Changing an antibody Fv against an AbiEi family antitoxin

The target is an AbiEi family antitoxin domain-containing protein from a type IV toxin-antitoxin system of Corynebacterium hesseae, and the sequence used may be just one domain of it. The site lies near its N-terminus, across two helical stretches, the adjoining loops and a piece of strand.

Target sequence: MKAWTTAELREMGLSKEAIRRKLRAGKLFRVHRGIYSDEWSPLAVARALAHGLSRIHFTGKTAREIHLGRKLTFPLEAEGPRTLKGKNFEVTHSRLSATTKVNDLPVVQVLWAARRLAGLESLVLRPS

Starting Fv, made of heavy (HC) and light (LC) chain variable domains: VH: EVKLVESEGGLVQPGSSMKFSCTASGFTFSDYAMAWVRQVPGKGLEWVANIYKSGSSADYLDSLKSRFIISRDNAKNILYLQMSSLKSEDTATYYCARDYDGHGLDYWGQGTTLTVSS VL: DIVMTQSQKFMSTSVGDRVSVTCKASQNVFNEVAWYQQKPGQSPKALIYSASKRASGVPDRFTGSGSGTDFTLTINNVQSEDLAYFCQQPDITSYTFGGGTKLEIK

Here is the predicted structure of the unmutated complex.
């Protein structure tokens, strides 16, 4: 699965008309304004948002799903330098910078301190 | 008139390297993505790689990523394909082709033949 | 990835005949299909794009049709030089070709 901004698609030689044709043909999906994916799934959308939006990372239930290796679900929950709300996702403002990558997704770092994380509502990763 | 001319092919031994060039004329080369496509004699067409307009990025057939490098020189209107660690299954006719706004490949060179044999 | 299937590898025909070459996409591609002709000893040439639009200089004996997953190239008045036909869908980062259909002219 791959993601692109409008500028990247233009660099690939695709005009605005070509982008529209690819959307109609189901070869391209519009994730958000100026952000596209070749697949439509919560995982593909998460990767596209991470690619196209500056300095975001996943948090909340999305972070729990990522850390647990579960299938992601909409809406996606993320943090970034400014608040942004889309149809299938929300980015909240945060100055926290403790992040890591899991399955190529930028996600809040957690410290695993409790033996019994019921539902993993509060994820804590042990230091590696 | 749009014209694409591949460099001369050759016979090489397995494990060798080879570089093809393709000289473009009759159009503004830097406005188009370009591709290499190959064909084993008597067989179908196989996309090898494509390169973006500026040459800043490229995509490859997964099985060829580690051995093949596509590049371009927009000042000279030349497309390149660098092939290393050649195998007998790389024996094919290689075509330079131009992308037509994501519709397909509208102009093709005459092809250049690579034979990889001991 | 989208797979293009030309189930008929060979088709027997005669000069003057009408023949239909078929191509199936593994998923709905709307009208995003191209057709190429390859004559003996020559490179491929663009014939049809967007399922039904003829490329410049292509005679009207070639007609493309279909949408979704099933596409057809119809060749009227088959010529002795008609040899091989390939369908293709232009993906975002690649080009996926059908296996080709070769006409065996009697």
């Amino acid at each position: 699965m791959k993601a692109w901004t409008t500028a990247e698609l233009r660099e690939m030689g695709l005009s605005k008309e070509a982008i529209r044709r690819k959307l109609r043909a189901g070869k391209l999906f519009r994730v958000h304004r100026g952000i596209y994916s070749d697949e439509w799934s919560p995982l593909a959308v998460a990767r596209a948002l991470a690619h196209g939006l500056s300095r975001i990372h996943f948090t909340g239930k999305t972070a729990r799903e990522i850390h647990l290796g579960r299938k992601l679900t909409f809406p996606l929950e993320a943090e970034g330098p400014r608040t942004l709300k889309g149809k299938n996702f929300e980015v909240t403002h945060s100055r926290l910078s403790a992040t890591t990558k899991v399955n190529d997704l930028p996600v809040v770092q957690v410290l695993w301190a409790a033996r019994r994380l019921a539902g993993l509502e509060s994820l804590v990763l042990r230091p590696s | 008139e749009v014209k694409l001319v591949e460099s001369e092919g050759g016979l090489v031994q397995p494990g060798s390297s080879m570089k093809f060039s393709c000289t473009a004329s009759g159009f503004t080369f830097s406005d188009y993505a370009m591709a290499w496509v190959r064909q084993v004699p008597g067989k179908g067409l196989e996309w090898v790689a494509n390169i973006y307009k500026s040459g800043s990025s490229a995509d490859y057939l997964d099985s060829l990523k580690s051995r093949f490098i596509i590049s371009r020189d927009n000042a000279k209107n030349i497309l390149y394909l660098q092939m290393s660690s050649l195998k007998s299954e790389d024996t094919a006719t290689y075509y330079c082709a131009r992308d037509y706004d994501g519709h397909g490949l509208d102009y093709w060179g005459q092809g250049t033949t690579l034979t990889v044999s001991s | 990835d989208i797979v293009m299937t030309q189930s008929q590898k060979f088709m027997s025909t005669s000069v003057g005949d009408r023949v239909s070459v078929t191509c199936k996409a593994s998923q709905n591609v709307f009208n995003e299909v191209a057709w190429y002709q390859q004559k003996p000893g020559q490179s491929p040439k663009a014939l049809i794009y967007s399922a039904s639009k003829r490329a410049s200089g292509v005679p009207d004996r070639f007609t493309g049709s279909g949408s979704g997953t099933d596409f057809t190239l119809t060749i009227n008045n088959v010529q002795s030089e008609d040899l091989a036909y390939f369908c293709q869908q232009p993906d975002i980062t690649s080009y996926t070709f059908g296996g080709g259909t070769k006409l065996e002219i009697k």

Numbering runs sequentially along each chain and follows no antibody scheme. Every structure and every effect on binding described here comes from computation, and none has been measured.

At the start, CDR-H2 lies along target Glu11 to Gly13, CDR-H3 meets target Ser15, Arg21 and Lys22, and the LC loops cover target Trp4 and much of Arg21 to Leu28. Each round alters the parent sequence, meaning the best design so far, and is judged against it.

What happens in the first round, with HC Tyr52Glu and HC Ser56Asp in CDR-H2? Predicted binding is far weaker, and no reliable complex emerges. In the parent, HC Tyr52 rests against target Glu11 and Met12, while HC Ser56 only grazes Glu11. Losing the ring and placing two carboxylates near a glutamate are both plausible causes, but the swaps are not tested apart.

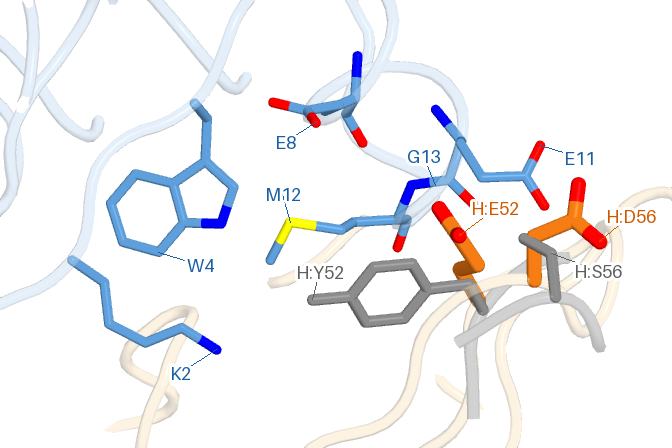
HC Tyr52Glu and HC Ser56Asp are overlaid on the parent's pose near target Glu11 and Met12, with old side chains gray, new ones orange and target residues blue. Only one of the repeated predictions is pictured each time, with dashes for its possible hydrogen bonds; a bond that most other predictions lack is treated as absent in the text.

How does HC His103Tyr, in CDR-H3, fare? Predicted binding is reduced. Like the histidine, the tyrosine lies against target Arg21 and hydrogen-bonds to it. However, HC Asp101 loses its salt bridge to that arginine, and LC Glu32 no longer nestles against target Lys22 and Ala25. The larger ring may disturb its neighbours more than a new contact between LC Ile92 and target Leu14 can repay.

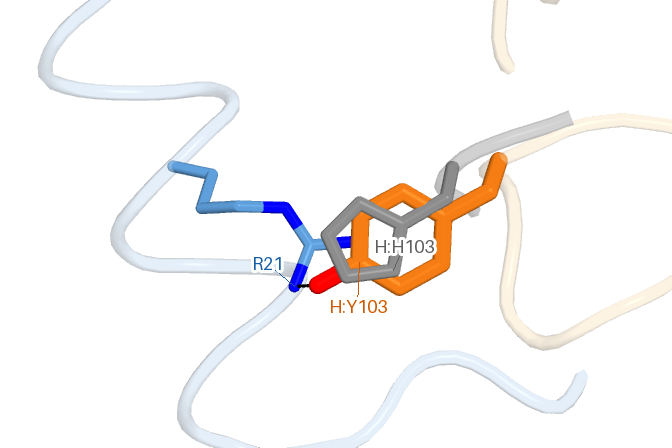
HC His103Tyr is shown beside target Arg21.

What comes of pairing HC Gly55Lys in CDR-H2 with LC Thr93Gly in CDR-L3? The variant is predicted to bind much more weakly and cannot be placed with confidence. HC Gly55 only brushes target Glu11 in the parent, whereas LC Thr93 leans on target Trp4. Glycine at LC 93 removes that side chain, and lysine at HC 55 may strain a turn that needs glycine's flexibility. Either could be responsible.

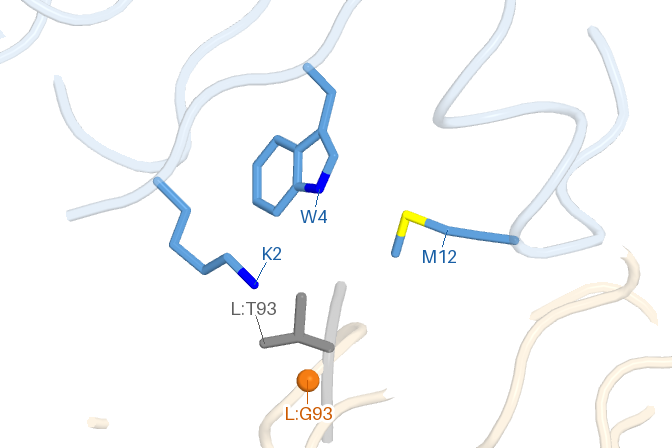
LC Thr93Gly is overlaid on the parent's pose near target Lys2, Trp4 and Met12.

What does HC Asp59Tyr do at the end of CDR-H2? Predicted binding is stronger, and the variant becomes the parent sequence. The aspartate's salt bridge with target Lys2 gives way to a tyrosine that lies along the lysine and hydrogen-bonds to target Trp4. The loop also shifts: HC Tyr52 trades target Glu11 for Leu14, and the backbone of HC Lys53 pairs with target Met12 in place of Glu11. A ring with a polar tip seems to suit this partly nonpolar corner better than an exposed charge.

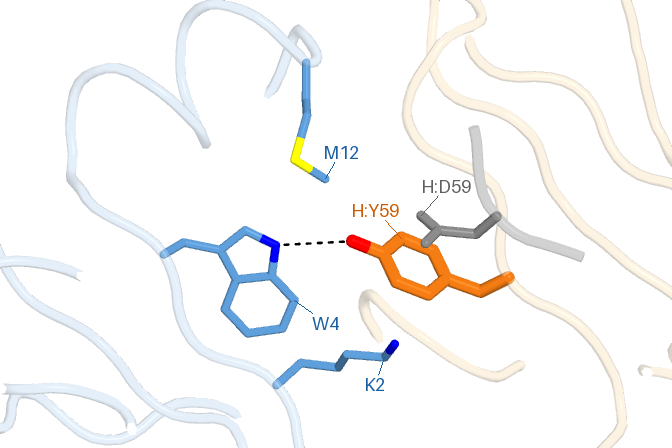
HC Asp59Tyr is shown with target Lys2, Trp4 and Met12.

What is the effect of HC Lys53Leu in CDR-H2 together with LC Val29Phe in CDR-L1? Predicted binding is sharply reduced, leaving no dependable pose. In the parent, HC Lys53 sits against target Met12 and Gly13, and LC Val29 touches target Lys27. One swap removes a charge and the other adds bulk, and this round alone cannot separate them.

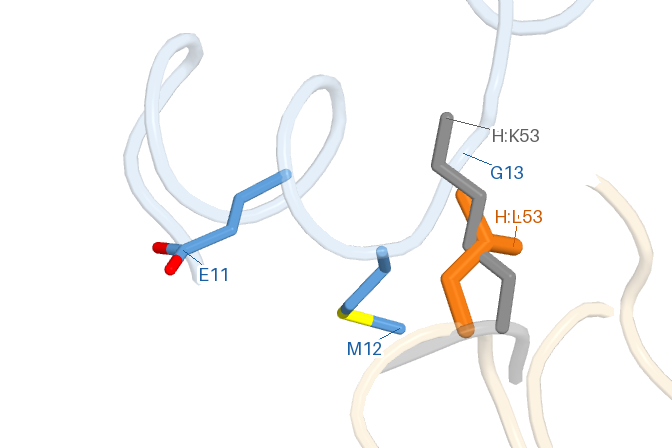
HC Lys53Leu is shown near target Glu11, Met12 and Gly13.

And LC Val29Phe by itself? It too is expected to hurt greatly, again without a trustworthy complex. This swap is therefore enough to account for the previous result. In this parent, a phenyl ring may not fit where the valine meets target Lys27.

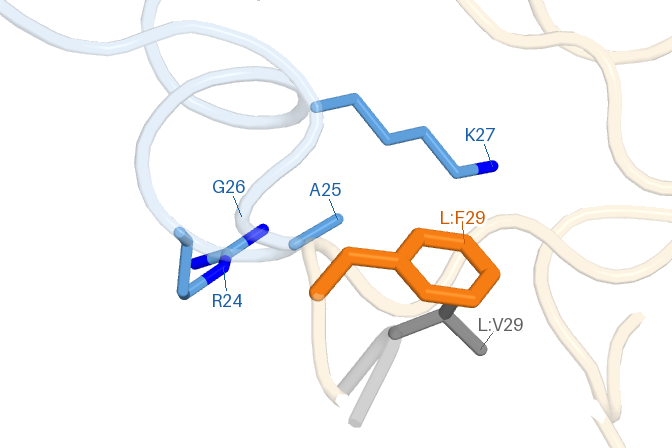
LC Val29Phe is overlaid on the parent's pose near target Arg24 to Lys27.

How do HC Ser54Asn in CDR-H2 and LC Phe30Arg in CDR-L1 fare together? Predicted binding is much weaker, and the model settles on no convincing arrangement. HC Ser54 has only marginal contact with target Glu11 in this parent, while LC Phe30 covers target Arg24 and Ala25. Replacing that ring with a positive charge beside an arginine is the likelier problem, though it is not isolated.

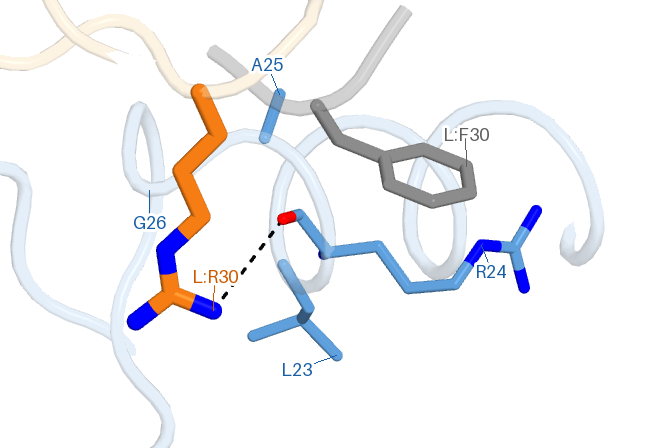
LC Phe30Arg is shown near target Arg24, Ala25 and Gly26.

What follows from HC Ala58Ser in CDR-H2 and LC Pro90Glu in CDR-L3? Predicted binding is improved, and both swaps are carried forward. HC 58 has no lasting target contact with either side chain. LC Glu90 keeps the proline's backbone hydrogen bonds to target Lys22 and Lys27, while LC Ile92 loses touch with Lys22. A negative charge may suit this basic patch, but it forms no new salt bridge, and the contacts do not explain the gain.

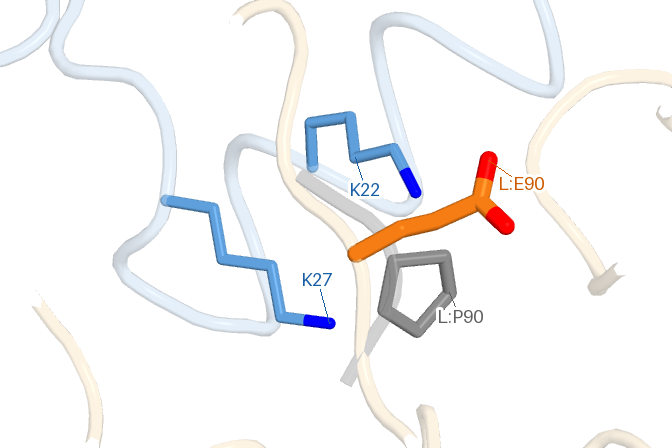
LC Pro90Glu is shown with target Lys22 and Lys27.

What about LC Gln89Trp and LC Ile92Tyr, both in CDR-L3? The variant is far inferior by the score, and its position on the target is uncertain. In the parent, LC Gln89 hydrogen-bonds to target Lys27, and LC Ile92 fits among target Trp4, Leu14 and Leu28. Tryptophan lacks the amide oxygen that can accept a bond from lysine, and tyrosine may be too large for the nonpolar cluster.

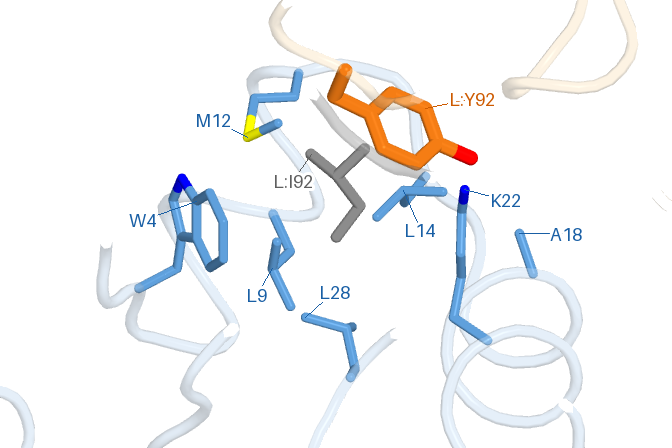
LC Ile92Tyr is shown among target Trp4, Leu14, Lys22 and Leu28.

What happens when LC Val29Phe is combined with LC Asp91Ser in CDR-L3? The pair is predicted to bind more tightly and becomes the parent sequence. Both positions touch target Lys27 before and after, and a few other contacts disappear, including the bond from HC Asp101 to the backbone of target Ser15, so the contacts offer no clear explanation. The phenylalanine that was so costly earlier is now accommodated. The smaller serine may make room for it, but HC Ser58 and LC Glu90 have also arrived since then, so the rescue cannot be assigned to one swap.

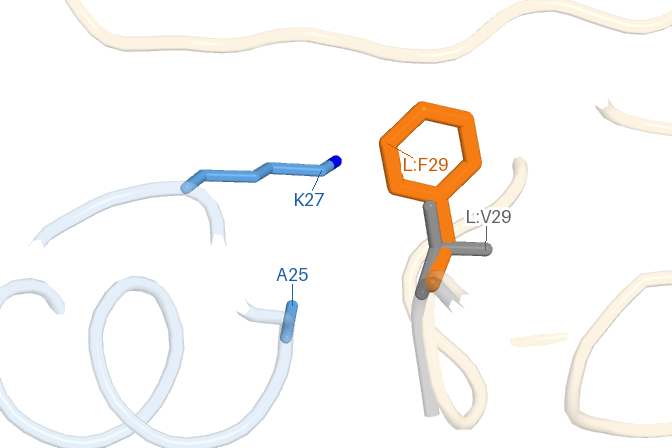
LC Val29Phe is shown with target Ala25 and Lys27.

How does CDR-L3 respond to LC Ser91Trp with LC Ile92Trp? Predicted binding falls steeply, and no credible pose is found. The parent's serine sits against target Lys27 and its isoleucine against target Trp4, Leu14 and Leu28. Adjacent indole rings probably overfill this space, echoing the earlier pair of aromatic swaps in this loop.

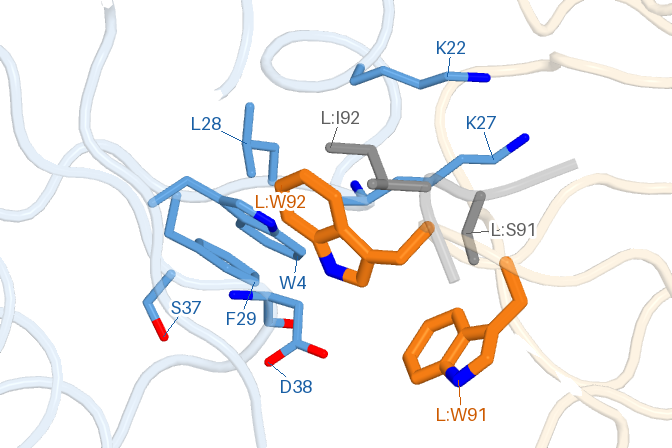
LC Ser91Trp and LC Ile92Trp are overlaid on the parent's pose near target Trp4, Lys22, Lys27 and Leu28.

What do LC Gln27Leu and LC Glu32Gln do in CDR-L1? Predicted binding is weaker. LC 27 gives up only a faint contact with target Gly26. LC Gln32 stays against target Arg21 and Ala25 and keeps its backbone bond to target Lys27, but it cannot form the glutamate's salt bridges to target Arg21 and Arg24. The backbone bonds from HC Gly102 and LC Glu90 to target Lys22 also go. The lost charge is the most plausible cause, although the swaps come together.

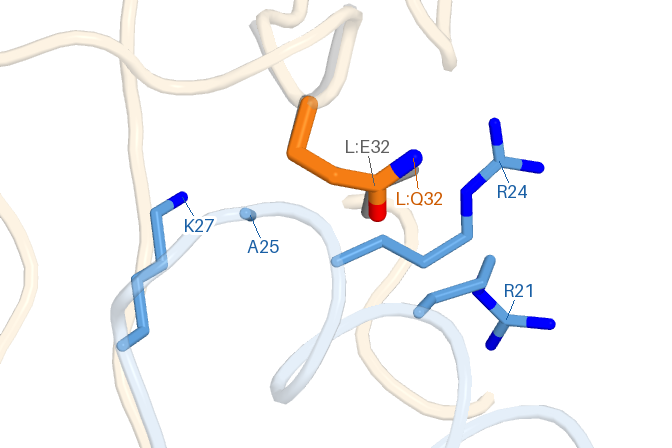
LC Glu32Gln is shown with target Arg21, Arg24, Ala25 and Lys27.

What results from HC Lys53Leu with the reversal HC Tyr59Asp? Predicted binding is essentially unchanged, and the parent stays. HC Asp59 regains its salt bridge to target Lys2 and gives up the bond to Trp4. The backbone at HC 53 pairs with target Glu11 again, and HC Ser54 renews its bonds there, while HC Tyr52 leaves target Leu14. CDR-H2 appears to have an alternative seating that serves about equally well in this combination.

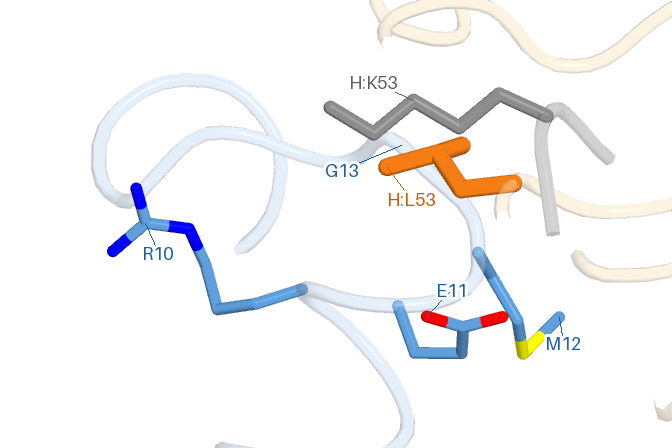
HC Lys53Leu is shown along target Arg10 to Gly13.

And if HC Lys53Leu is paired with the reversal HC Ser58Ala? This combination is predicted to bind more weakly. HC Leu53 keeps the lysine's backbone bond to target Met12 and its contact with Gly13, and HC 58 still stays clear of the target. Elsewhere, HC Gly102 loses its bond to target Lys22 while the LC gains some packing. The local contacts do not account for the decline. Serine at HC 58 might support the loop indirectly, but that remains a guess.

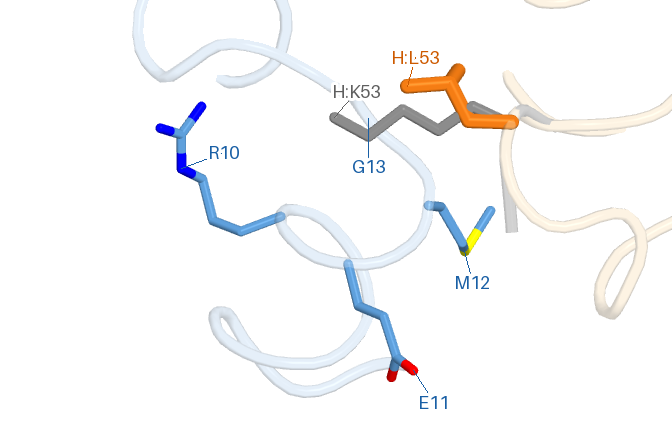
HC Lys53Leu is shown near target Glu11, Met12 and Gly13.

What is the effect of HC Tyr52Ser and HC Ser57Pro in CDR-H2? Predicted binding is reduced. HC Ser52 hydrogen-bonds to target Glu11 and still touches Met12, but it lacks the tyrosine's contact with Leu14. HC Pro57 meets target Met12 as the serine did. HC Lys53 shifts toward target Arg10 and Glu11, and LC Phe30 loses target Arg24. The new polar bonds seem not to repay the lost packing, though the proline's rigidity could also contribute.

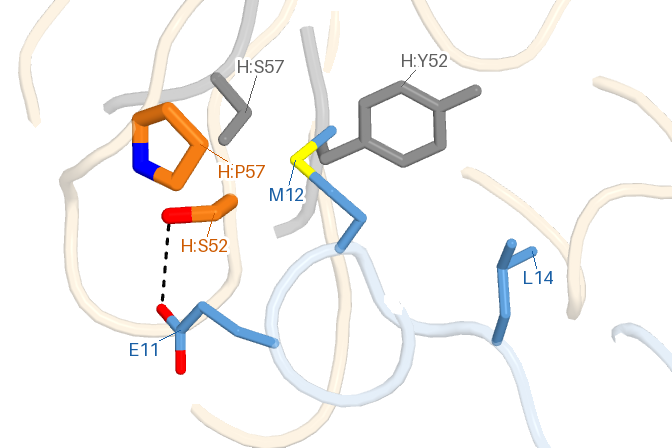
HC Tyr52Ser and HC Ser57Pro are shown with target Glu11, Met12 and Leu14.

The best design overall is the one from the tenth round, carrying HC Ala58Ser, HC Asp59Tyr, LC Val29Phe, LC Pro90Glu and LC Asp91Ser. Its predicted binding is much stronger than the starting design's, and its interface is modelled with confidence.

Final sequence: VH: EVKLVESEGGLVQPGSSMKFSCTASGFTFSDYAMAWVRQVPGKGLEWVANIYKSGSSSYYLDSLKSRFIISRDNAKNILYLQMSSLKSEDTATYYCARDYDGHGLDYWGQGTTLTVSS VL: DIVMTQSQKFMSTSVGDRVSVTCKASQNFFNEVAWYQQKPGQSPKALIYSASKRASGVPDRFTGSGSGTDFTLTINNVQSEDLAYFCQQESITSYTFGGGTKLEIK

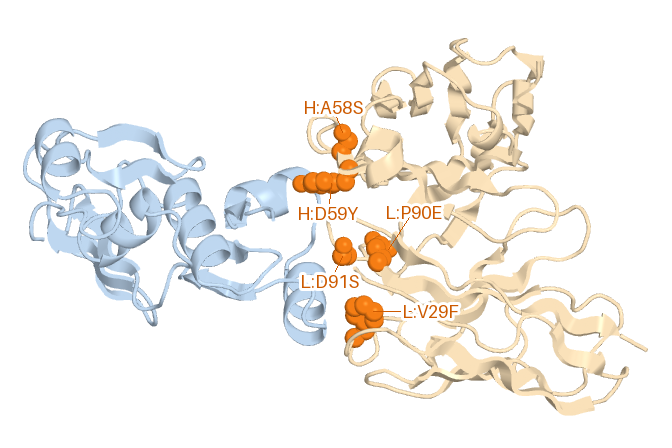
The whole final complex is shown with the target pale blue, the binder pale orange and side chains that differ from the start as orange spheres.

For the target's basic helix, the predictions favor acidic partners: HC Asp101 for Arg21, and LC Glu32 for Arg21 and Arg24. They prefer histidine to tyrosine at HC 103 and keep LC Phe30 over target Arg24. Target Lys22 and Lys27 are held by backbone bonds from HC Gly102, LC Glu32 and LC Glu90, with LC Gln89 also bonding to Lys27. Phenylalanine at LC 29 is favored only in the later setting that includes LC Ser91 and Glu90.

On the nonpolar patch, the predictions favor tyrosine at HC 52 against target Met12 and Leu14, the compact LC Ile92 among target Trp4, Leu14 and Leu28, and LC Thr93 beside Trp4. Tyrosine at HC 59 helps near target Lys2 and Trp4, though aspartate does about as well alongside HC Leu53. The changes to avoid, mostly inferred from paired swaps, are large aromatics at LC 89, 91 and 92, added acids near target Glu11, and lost negative or added positive charge facing the target's arginines.